The starting design was an 84-residue minibinder that lay against a bacterial short subunit dehydrogenase, or possibly one domain of it. Every statement about binding here rests on computed structures and outcomes, with no experimental measurement behind it.

Target sequence: MSKVWFITGSSRGLGREFVEAALSRGDKVAATARSAASLDDFVTKYGDAVLPLALDVTDKAAVFASVNRAKEHFGRLDVIVNNAGYAQIGAVEELSEQQLRDQMETNFFGAFWVVQAALPHLRAQGSDTQEISRRAQGDF

Starting design: MDIVVFTPRDFEDLNYGVFIVEVEDDNDRRVYFLAPVYFFDPDPDPDEVLRFFDDDDITDEDRRALRRIAKDTLEFIDELDEER

Predicted starting complex, target first:
């Protein structure tokens, strides 16, 4: 029943509570945050069960590298938590159109890159970036 | 691929849920993609929305609620695995 998690936005809030809940029951977590130092207490408490990763989810190449690193480190991925993106949907009363578009690029596309990075591990090695982009367009 | 929205018990009356996509690979291995979601409230309280995403401003009660959400979600994932 032990699972391997990949969790974005792990430094605070709900993402942090997901990390703690998983680690405290004996699961393993690749925990991401923009600063890896924000995850040092998990490493101190849980040791090798947590893999801290510095990650800005708007950087597609870094997302792919982080997901691959987590898969290589633990040998599997079972649960992907796209937390960094969805936390901001409800705080919108003062946003300009451009601020909203920027938040959706972070929150939506960041989550999308994580899904794209994980899918090749569920089947034959994925193709180049062009095929990944085509699947993303089709899923809308 | 199966898509589920799970609303943790403590938040069943709130505009909150966890969107869960279950994908089974060619080896019958299941992978779960989770995304916390807020459903639109026509007159939301911005302080209430932000309390779940800003560690500096949440109370101990709010932190306990977030911990309950995480635990309930983990249990729900385990239940999905057992329904195989």

The binder's third strand ran alongside a target strand, with Y32 and L34 making backbone hydrogen bonds to target D78, I80 and N82. The binder's second helix, from L66 to D81, crossed the target helix bearing E17, F18 and R25 and reached target K3. Replacements were made in the binder, and each mutant was built on and compared with the best design so far.

The first mutant, F53L with L74F, came out far behind in the prediction. Binder F53 had rested on target A87, and L74 had sat among target W5, F18, A21, A22 and R25. The mutant had no reliable placement on the target. A rigid phenyl ring may have fitted leucine's site poorly, although the loss of the ring at 53 could also have mattered.

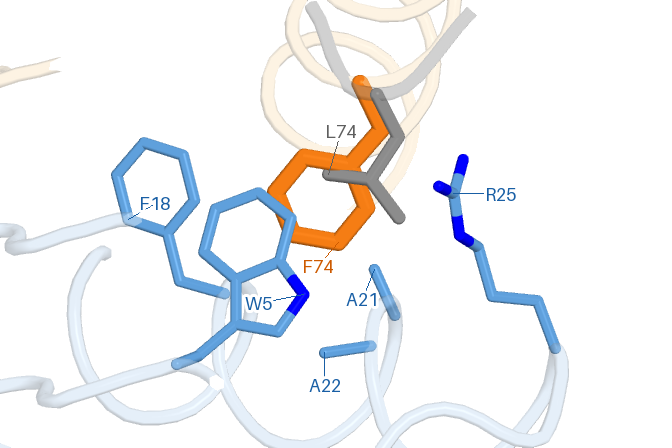
L74F beside target W5, F18, A21 and R25, with the old side chain gray, the new one orange and the target's residues blue. The close-ups each come from a single predicted structure, whose polar contacts are dashed; the text counts only contacts that most of the models share.

A70Y with L74I was predicted to destabilize the complex severely, leaving no dependable binding geometry. Binder A70 had lain against target E17 and F18, where tyrosine would need much more room. Isoleucine matches leucine in size but branches nearer the backbone, which changes its shape and suits a helix less well. Either could have been responsible.

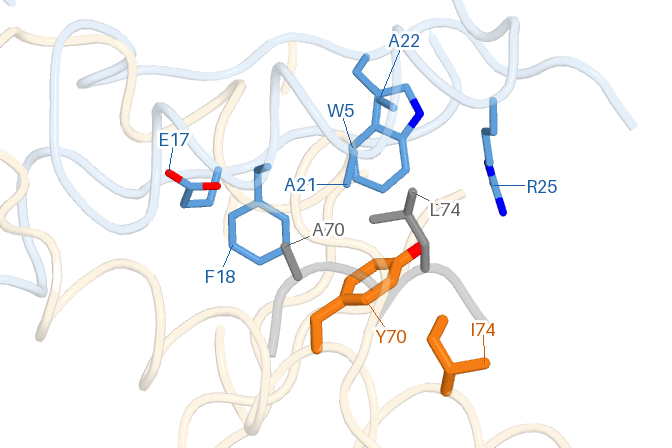
L74I and A70Y with target W5, E17, F18 and A21.

R30H with A35Q left the prediction essentially level, and the starting design was kept. Binder position 30 only grazed target D78 with either side chain. Q35 made a hydrogen bond to the backbone of target N82, which alanine had hardly reached, while binder F53 lost its contact with target A87. An added hydrogen bond need not bring a net gain.

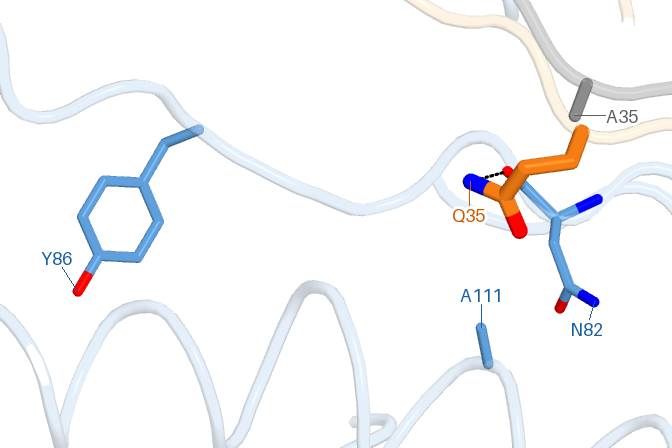
A35Q near target N82, Y86 and A111.

Pairing P36L with F53L put the design far behind in the prediction. Binder P36 had nestled against target L14 and N83, and F53 against A87, but the mutant could not be placed with confidence. Proline is compact and restrains the backbone, so leucine may have disturbed both fit and strand shape. The effect of F53L was again inseparable from its partner's.

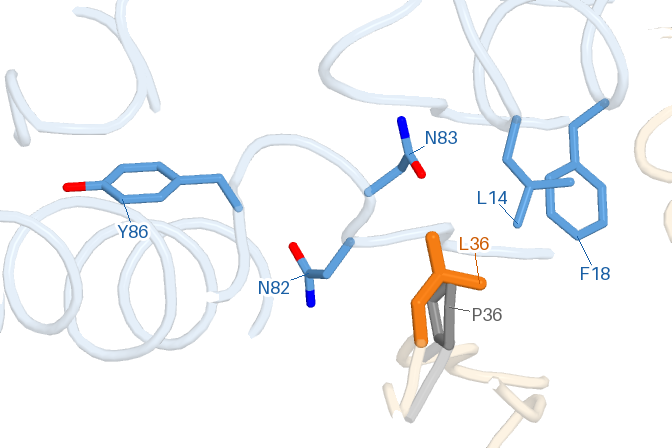
P36L near target L14, F18 and N83.

For K71E with L74E, the prediction was strong destabilization, and no trustworthy complex emerged. Binder K71 had merely brushed target A21, making position 74 the likelier cause. Glutamate there would bring a charge against target W5 and F18, and taking a charged group out of water is costly.

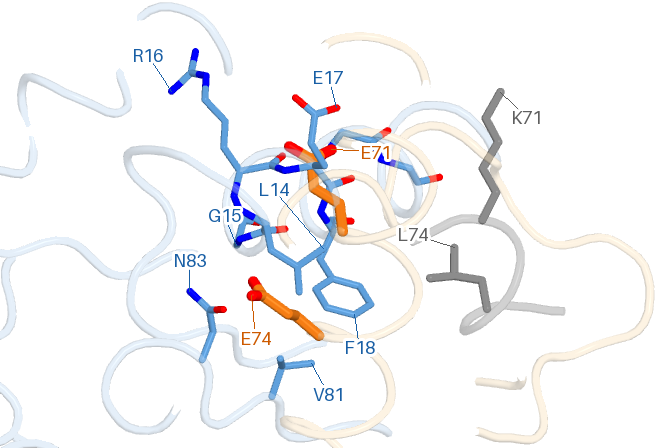
L74E and K71E with target E17, F18, E20 and A21.

L34K with P46Y also fell far behind in the prediction, with the binder's position left uncertain. Binder P46 had no stable target contact, whereas L34 had lain on target V79 and V81 within the paired strands. Lysine can make the same backbone hydrogen bonds, but its charged tip probably suited those valines poorly.

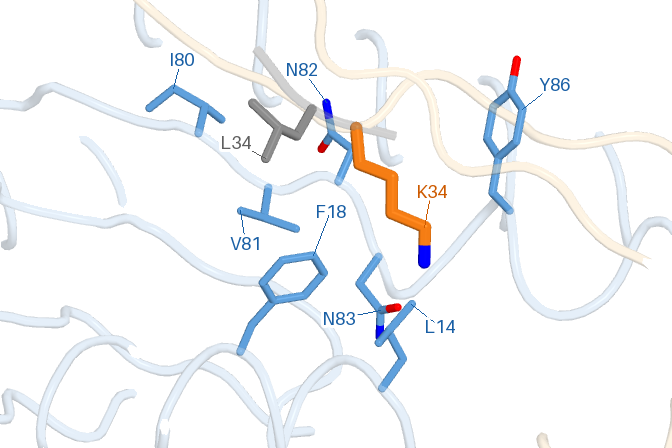
L34K near target F18, I80, V81 and N82.

P46K with I77E was predicted to destabilize the complex greatly. Binder I77 had leaned on target K3, and glutamate might have been expected to pair with that lysine, yet no credible arrangement was found. Lost nonpolar packing or a change in the binder's first helix, which held P46, might explain this, but the contacts could not decide.

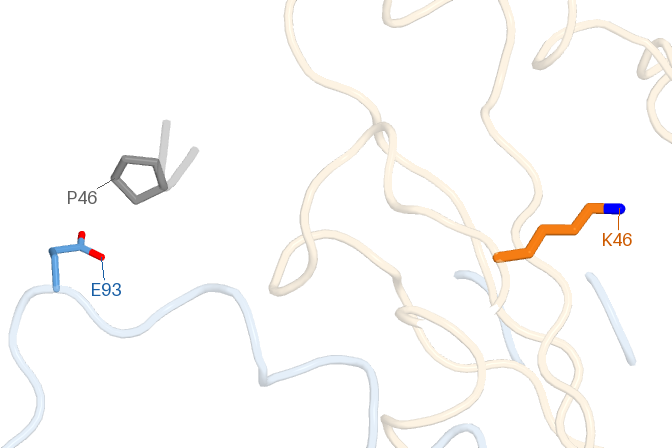
P46K and target E93.

V37P with Y38M came out behind in the prediction. Neither original residue had a steady target contact, and M38 only skimmed target Y86. The binder shifted, gaining contact between its L50 and target I89, while P36 left target L14 and F53 left target A87. Proline lacks a backbone NH and may have distorted the strand.

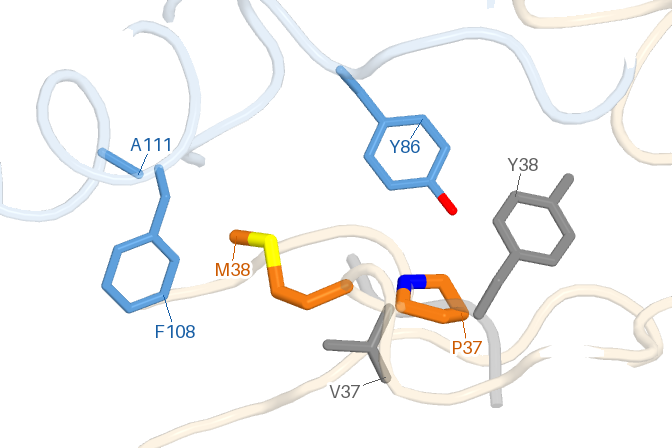
Y38M and V37P near target Y86, F108 and A111.

With R29K and L74K, the design dropped far behind in the prediction and had no well-defined place on the target. Binder R29 had formed a salt bridge with target D78, and lysine preserved the positive charge. The change at 74 was more drastic, setting a charge beside the target's aromatic rings and the like charge of its R25.

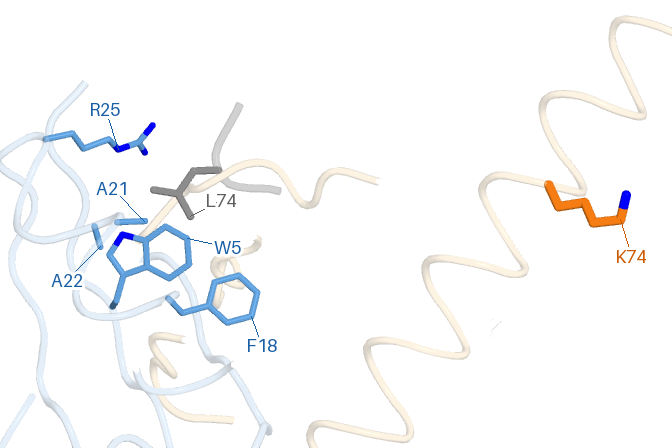
L74K among target W5, F18, A21 and R25.

R29D with L66F came out ahead in the prediction and became the best design so far. Binder R29 had bonded to target D78 and the backbone of L77, but had also sat near the positive charge of target R76. Aspartate traded all this for a salt bridge with R76. F66 covered target G13, L14 and E17 as leucine had, with a broader surface. Elsewhere, binder Y16 reached target L14, and N27 hydrogen-bonded to target S127. Relief of repulsion and fuller packing were both plausible contributors.

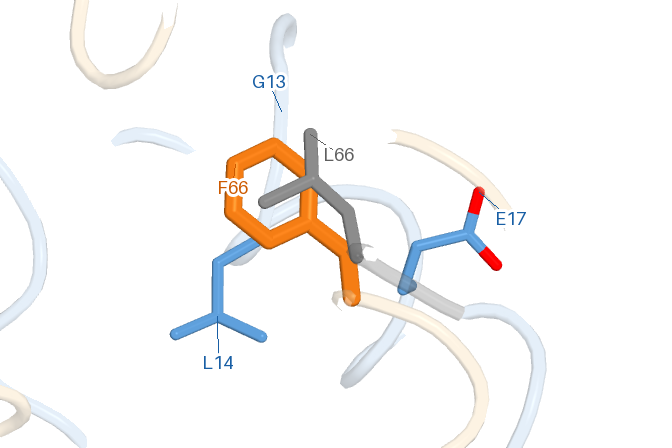
L66F against target G13, L14 and E17.

L74W with E75W was predicted to destabilize this new complex heavily, and the mutant found no convincing position. Binder E75 had no lasting target contact. Suspicion therefore fell mainly on position 74, where tryptophan, though hydrophobic, was probably the wrong size and shape for the space beside target W5 and F18.

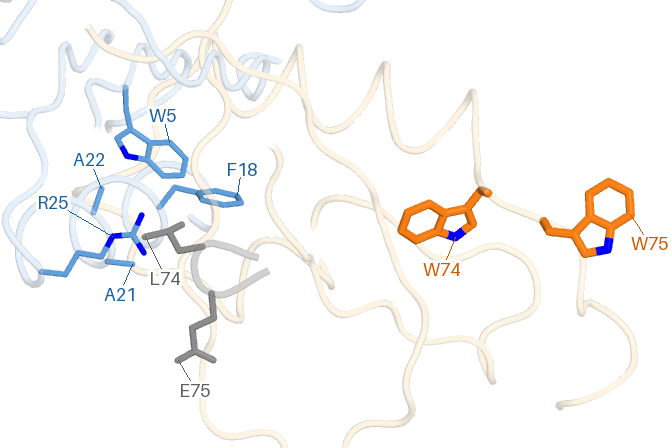
L74W and E75W with target W5, F18, A21 and R25.

D29Q with L74R landed far behind in the prediction, again without a reliable geometry. Glutamine removed the charge that had paired binder position 29 with target R76. Arginine at 74 would have brought a long, charged side chain into a mostly nonpolar site bordered by target R25, probably the greater disturbance.

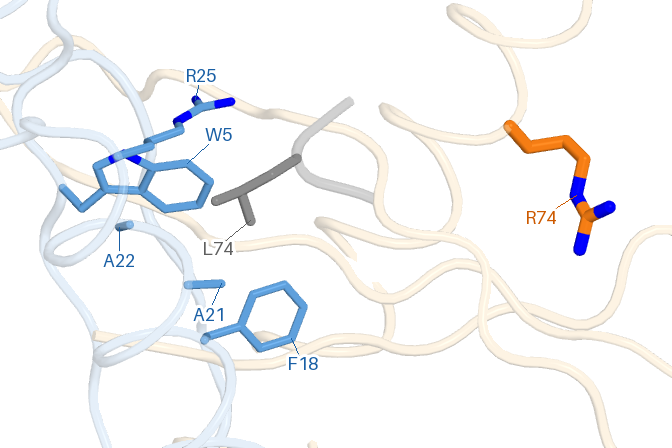
L74R among target W5, F18, A22 and R25.

The combination of R30K and A70V was predicted to destabilize the complex. Local contacts hardly changed: K30 still grazed target D78, and V70 lay on target E17 and F18 as alanine had. The binder moved, however, pulling its P46 and V49 off target I89 and breaking the hydrogen bond from its N27 to target S127. The contacts did not show which replacement caused the movement.

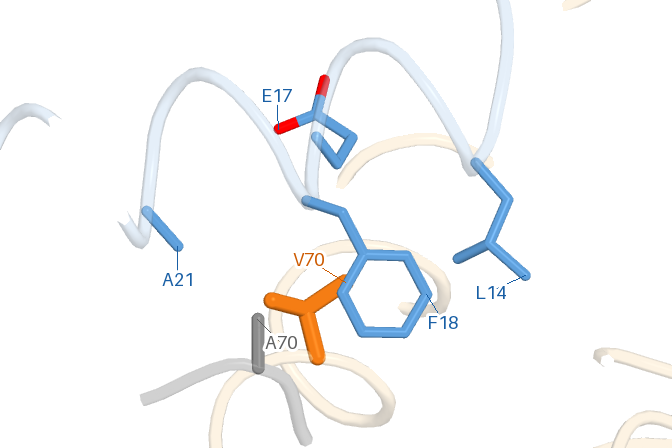
A70V beside target L14, E17, F18 and A21.

F33L with R67H came out behind in the prediction, and the binder shifted. Binder F33 had spanned target I80, V115, A118 and L119, whereas the smaller leucine reached only I80. H67 hydrogen-bonded to target E17 in place of arginine's salt bridge and packing. Both replacements thinned the interface, so either may have contributed.

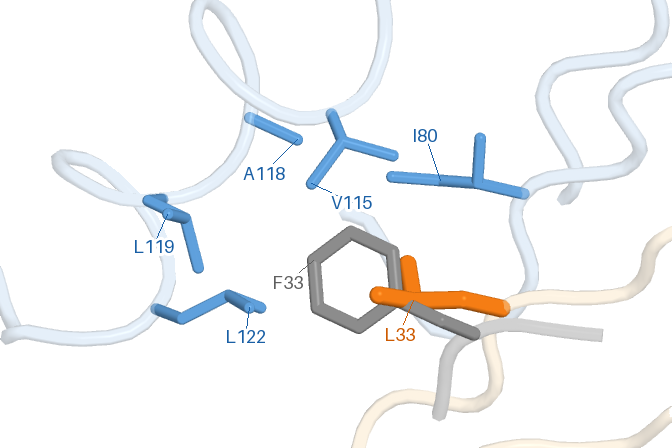
F33L near target I80, V115, A118 and L119.

D25N with D55G was predicted to stabilize the complex, and both were carried forward. Binder D25 had scarcely met the target, but N25 touched target R123 and hydrogen-bonded to the backbone of L122 and Q125. Asparagine's amide can donate hydrogen bonds, which a charged aspartate cannot. G55 gave up packing on target R12, but its flexibility may have let the loop adjust, since binder D54 gained a backbone hydrogen bond to R12 and D56 a salt bridge. These gains seemed to outweigh a few contacts lost elsewhere.

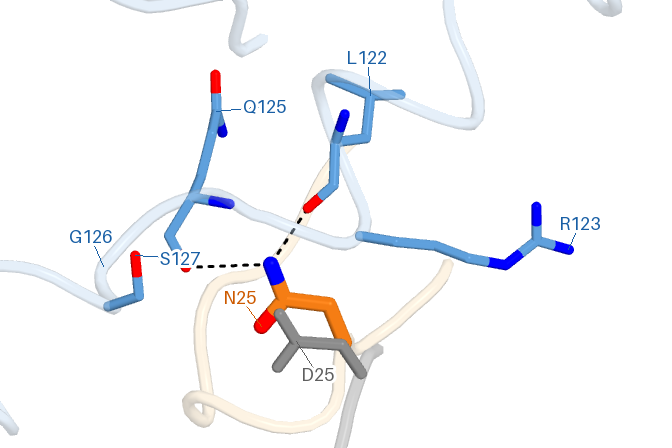
D25N beside target L122, R123, Q125 and G126.

V31I with A70V moved ahead in the prediction and became the best design so far. Binder V31 had touched target D78 and L122, while the longer isoleucine lay between target L77 and L122, a better nonpolar match. Binder M1 and V23 also closed onto L122, although the hydrogen bonds to target Q125 and the salt bridge from binder D29 to target R76 disappeared. V70 kept alanine's partners. Since A70V had also appeared in a mutant that fell behind, position 31 was the likelier source of the gain, though it was never changed alone.

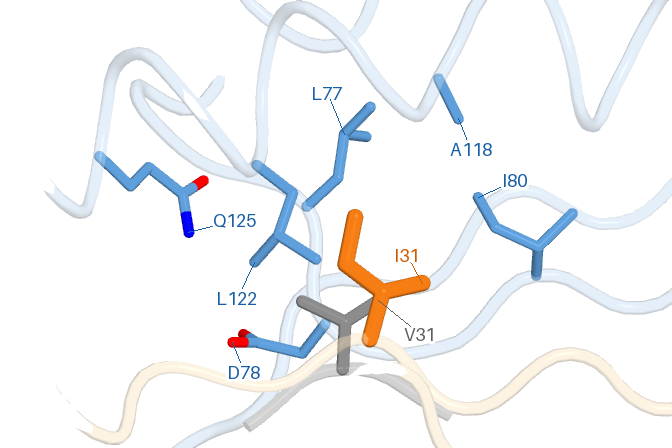
V31I near target L77, D78, I80 and L122.

N27R with V37S came out far behind in the prediction. Binder N27 had rested on target G126, and arginine instead hydrogen-bonded to target Q130 and the backbone of R123 and Q125. Position 37 still had no steady contact. Across the interface, binder P36 lost target L14, and D54 and D56 lost their bonds to target R12. Those losses may have outweighed the new bonds, but the contacts did not readily explain so large a drop.

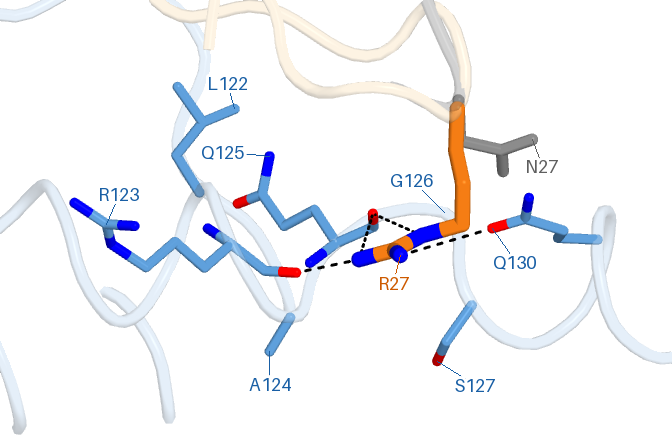
N27R near target R123, Q125, G126 and Q130.

For G55L with L74W, the prediction was again severe destabilization. W74 touched target W5, A22 and R25 but lost leucine's contacts with F18 and A21, and the binder shifted, suggesting that the large ring could not settle into the same space. L55 only brushed target R12, and binder D56 lost its salt bridge to that arginine.

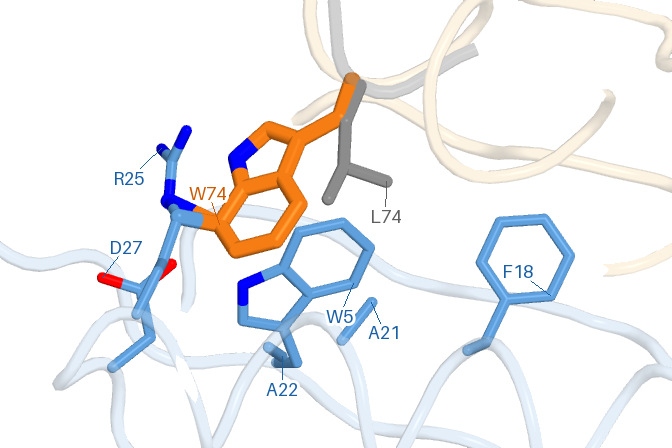
L74W among target W5, F18, A21, A22 and R25.

I31T with F33Y finished far behind in the prediction. Binder T31 touched target D78 rather than L77 and L122, and Y33 kept I80 but lost V115, A118 and L119. The binder moved, and its M1, V23 and N25 stopped packing against target L122. Both replacements put a hydroxyl on a nonpolar surface, where it probably gave up water without finding a good partner.

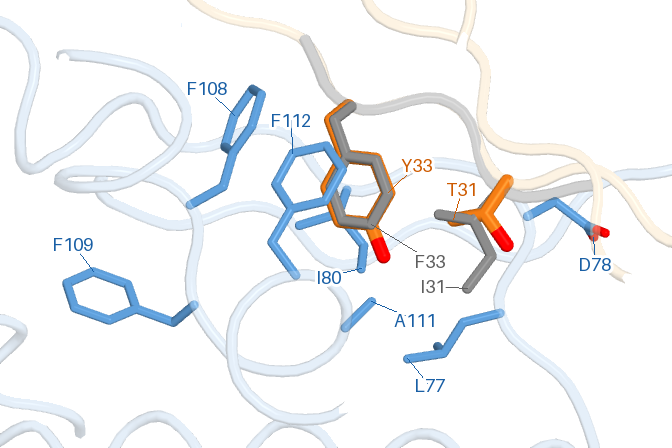
F33Y and I31T with target L77, D78, I80 and F112.

The best design overall carried D25N, R29D, V31I, D55G, L66F and A70V. It came out far ahead of the start in the prediction, with a confidently modelled interface.

Final design: MDIVVFTPRDFEDLNYGVFIVEVENDNDDRIYFLAPVYFFDPDPDPDEVLRFFDGDDITDEDRRAFRRIVKDTLEFIDELDEER

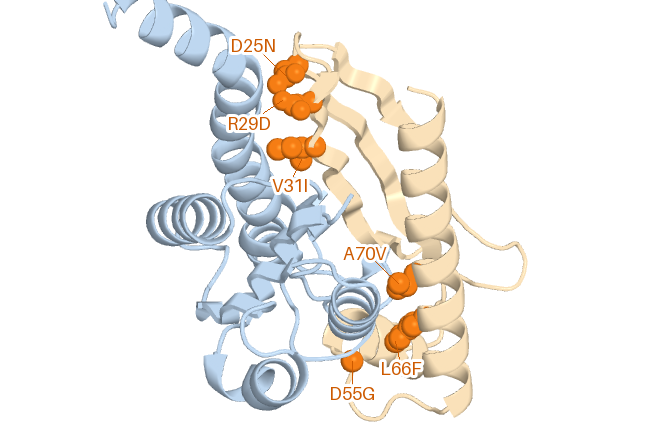
The final complex, with the target pale blue, the binder pale orange and the side chains that differ from the start shown as orange spheres.

Because replacements always came in pairs, preferences at single positions remained inferences. The predictions favored a binder strand paired with target D78, I80 and N82 and lined with nonpolar side chains: isoleucine at 31 for target L77 and L122, phenylalanine at 33 for V115, A118 and L119, leucine at 34 for V79 and V81, and proline at 36 for L14. On the binder's second helix they favored phenylalanine at 66, a small residue at 70, isoleucine at 77 and, most consistently, leucine at 74 against target W5 and F18. Every mutant that altered 74 fell far behind, whether the new residue was aromatic, charged or simply branched differently.

Around that core, the predictions favored complementary polar groups: binder N25 for the backbone of target L122, D56 beside G55 for target R12, R63 and R67 for target E17, and D78 and D81 for target K3, with binder D78 also meeting target R25. They disfavored charges or hydroxyls on the nonpolar patches, bulky residues at 70 and 74, and new hydrogen bonds at the rim that came at the expense of established contacts.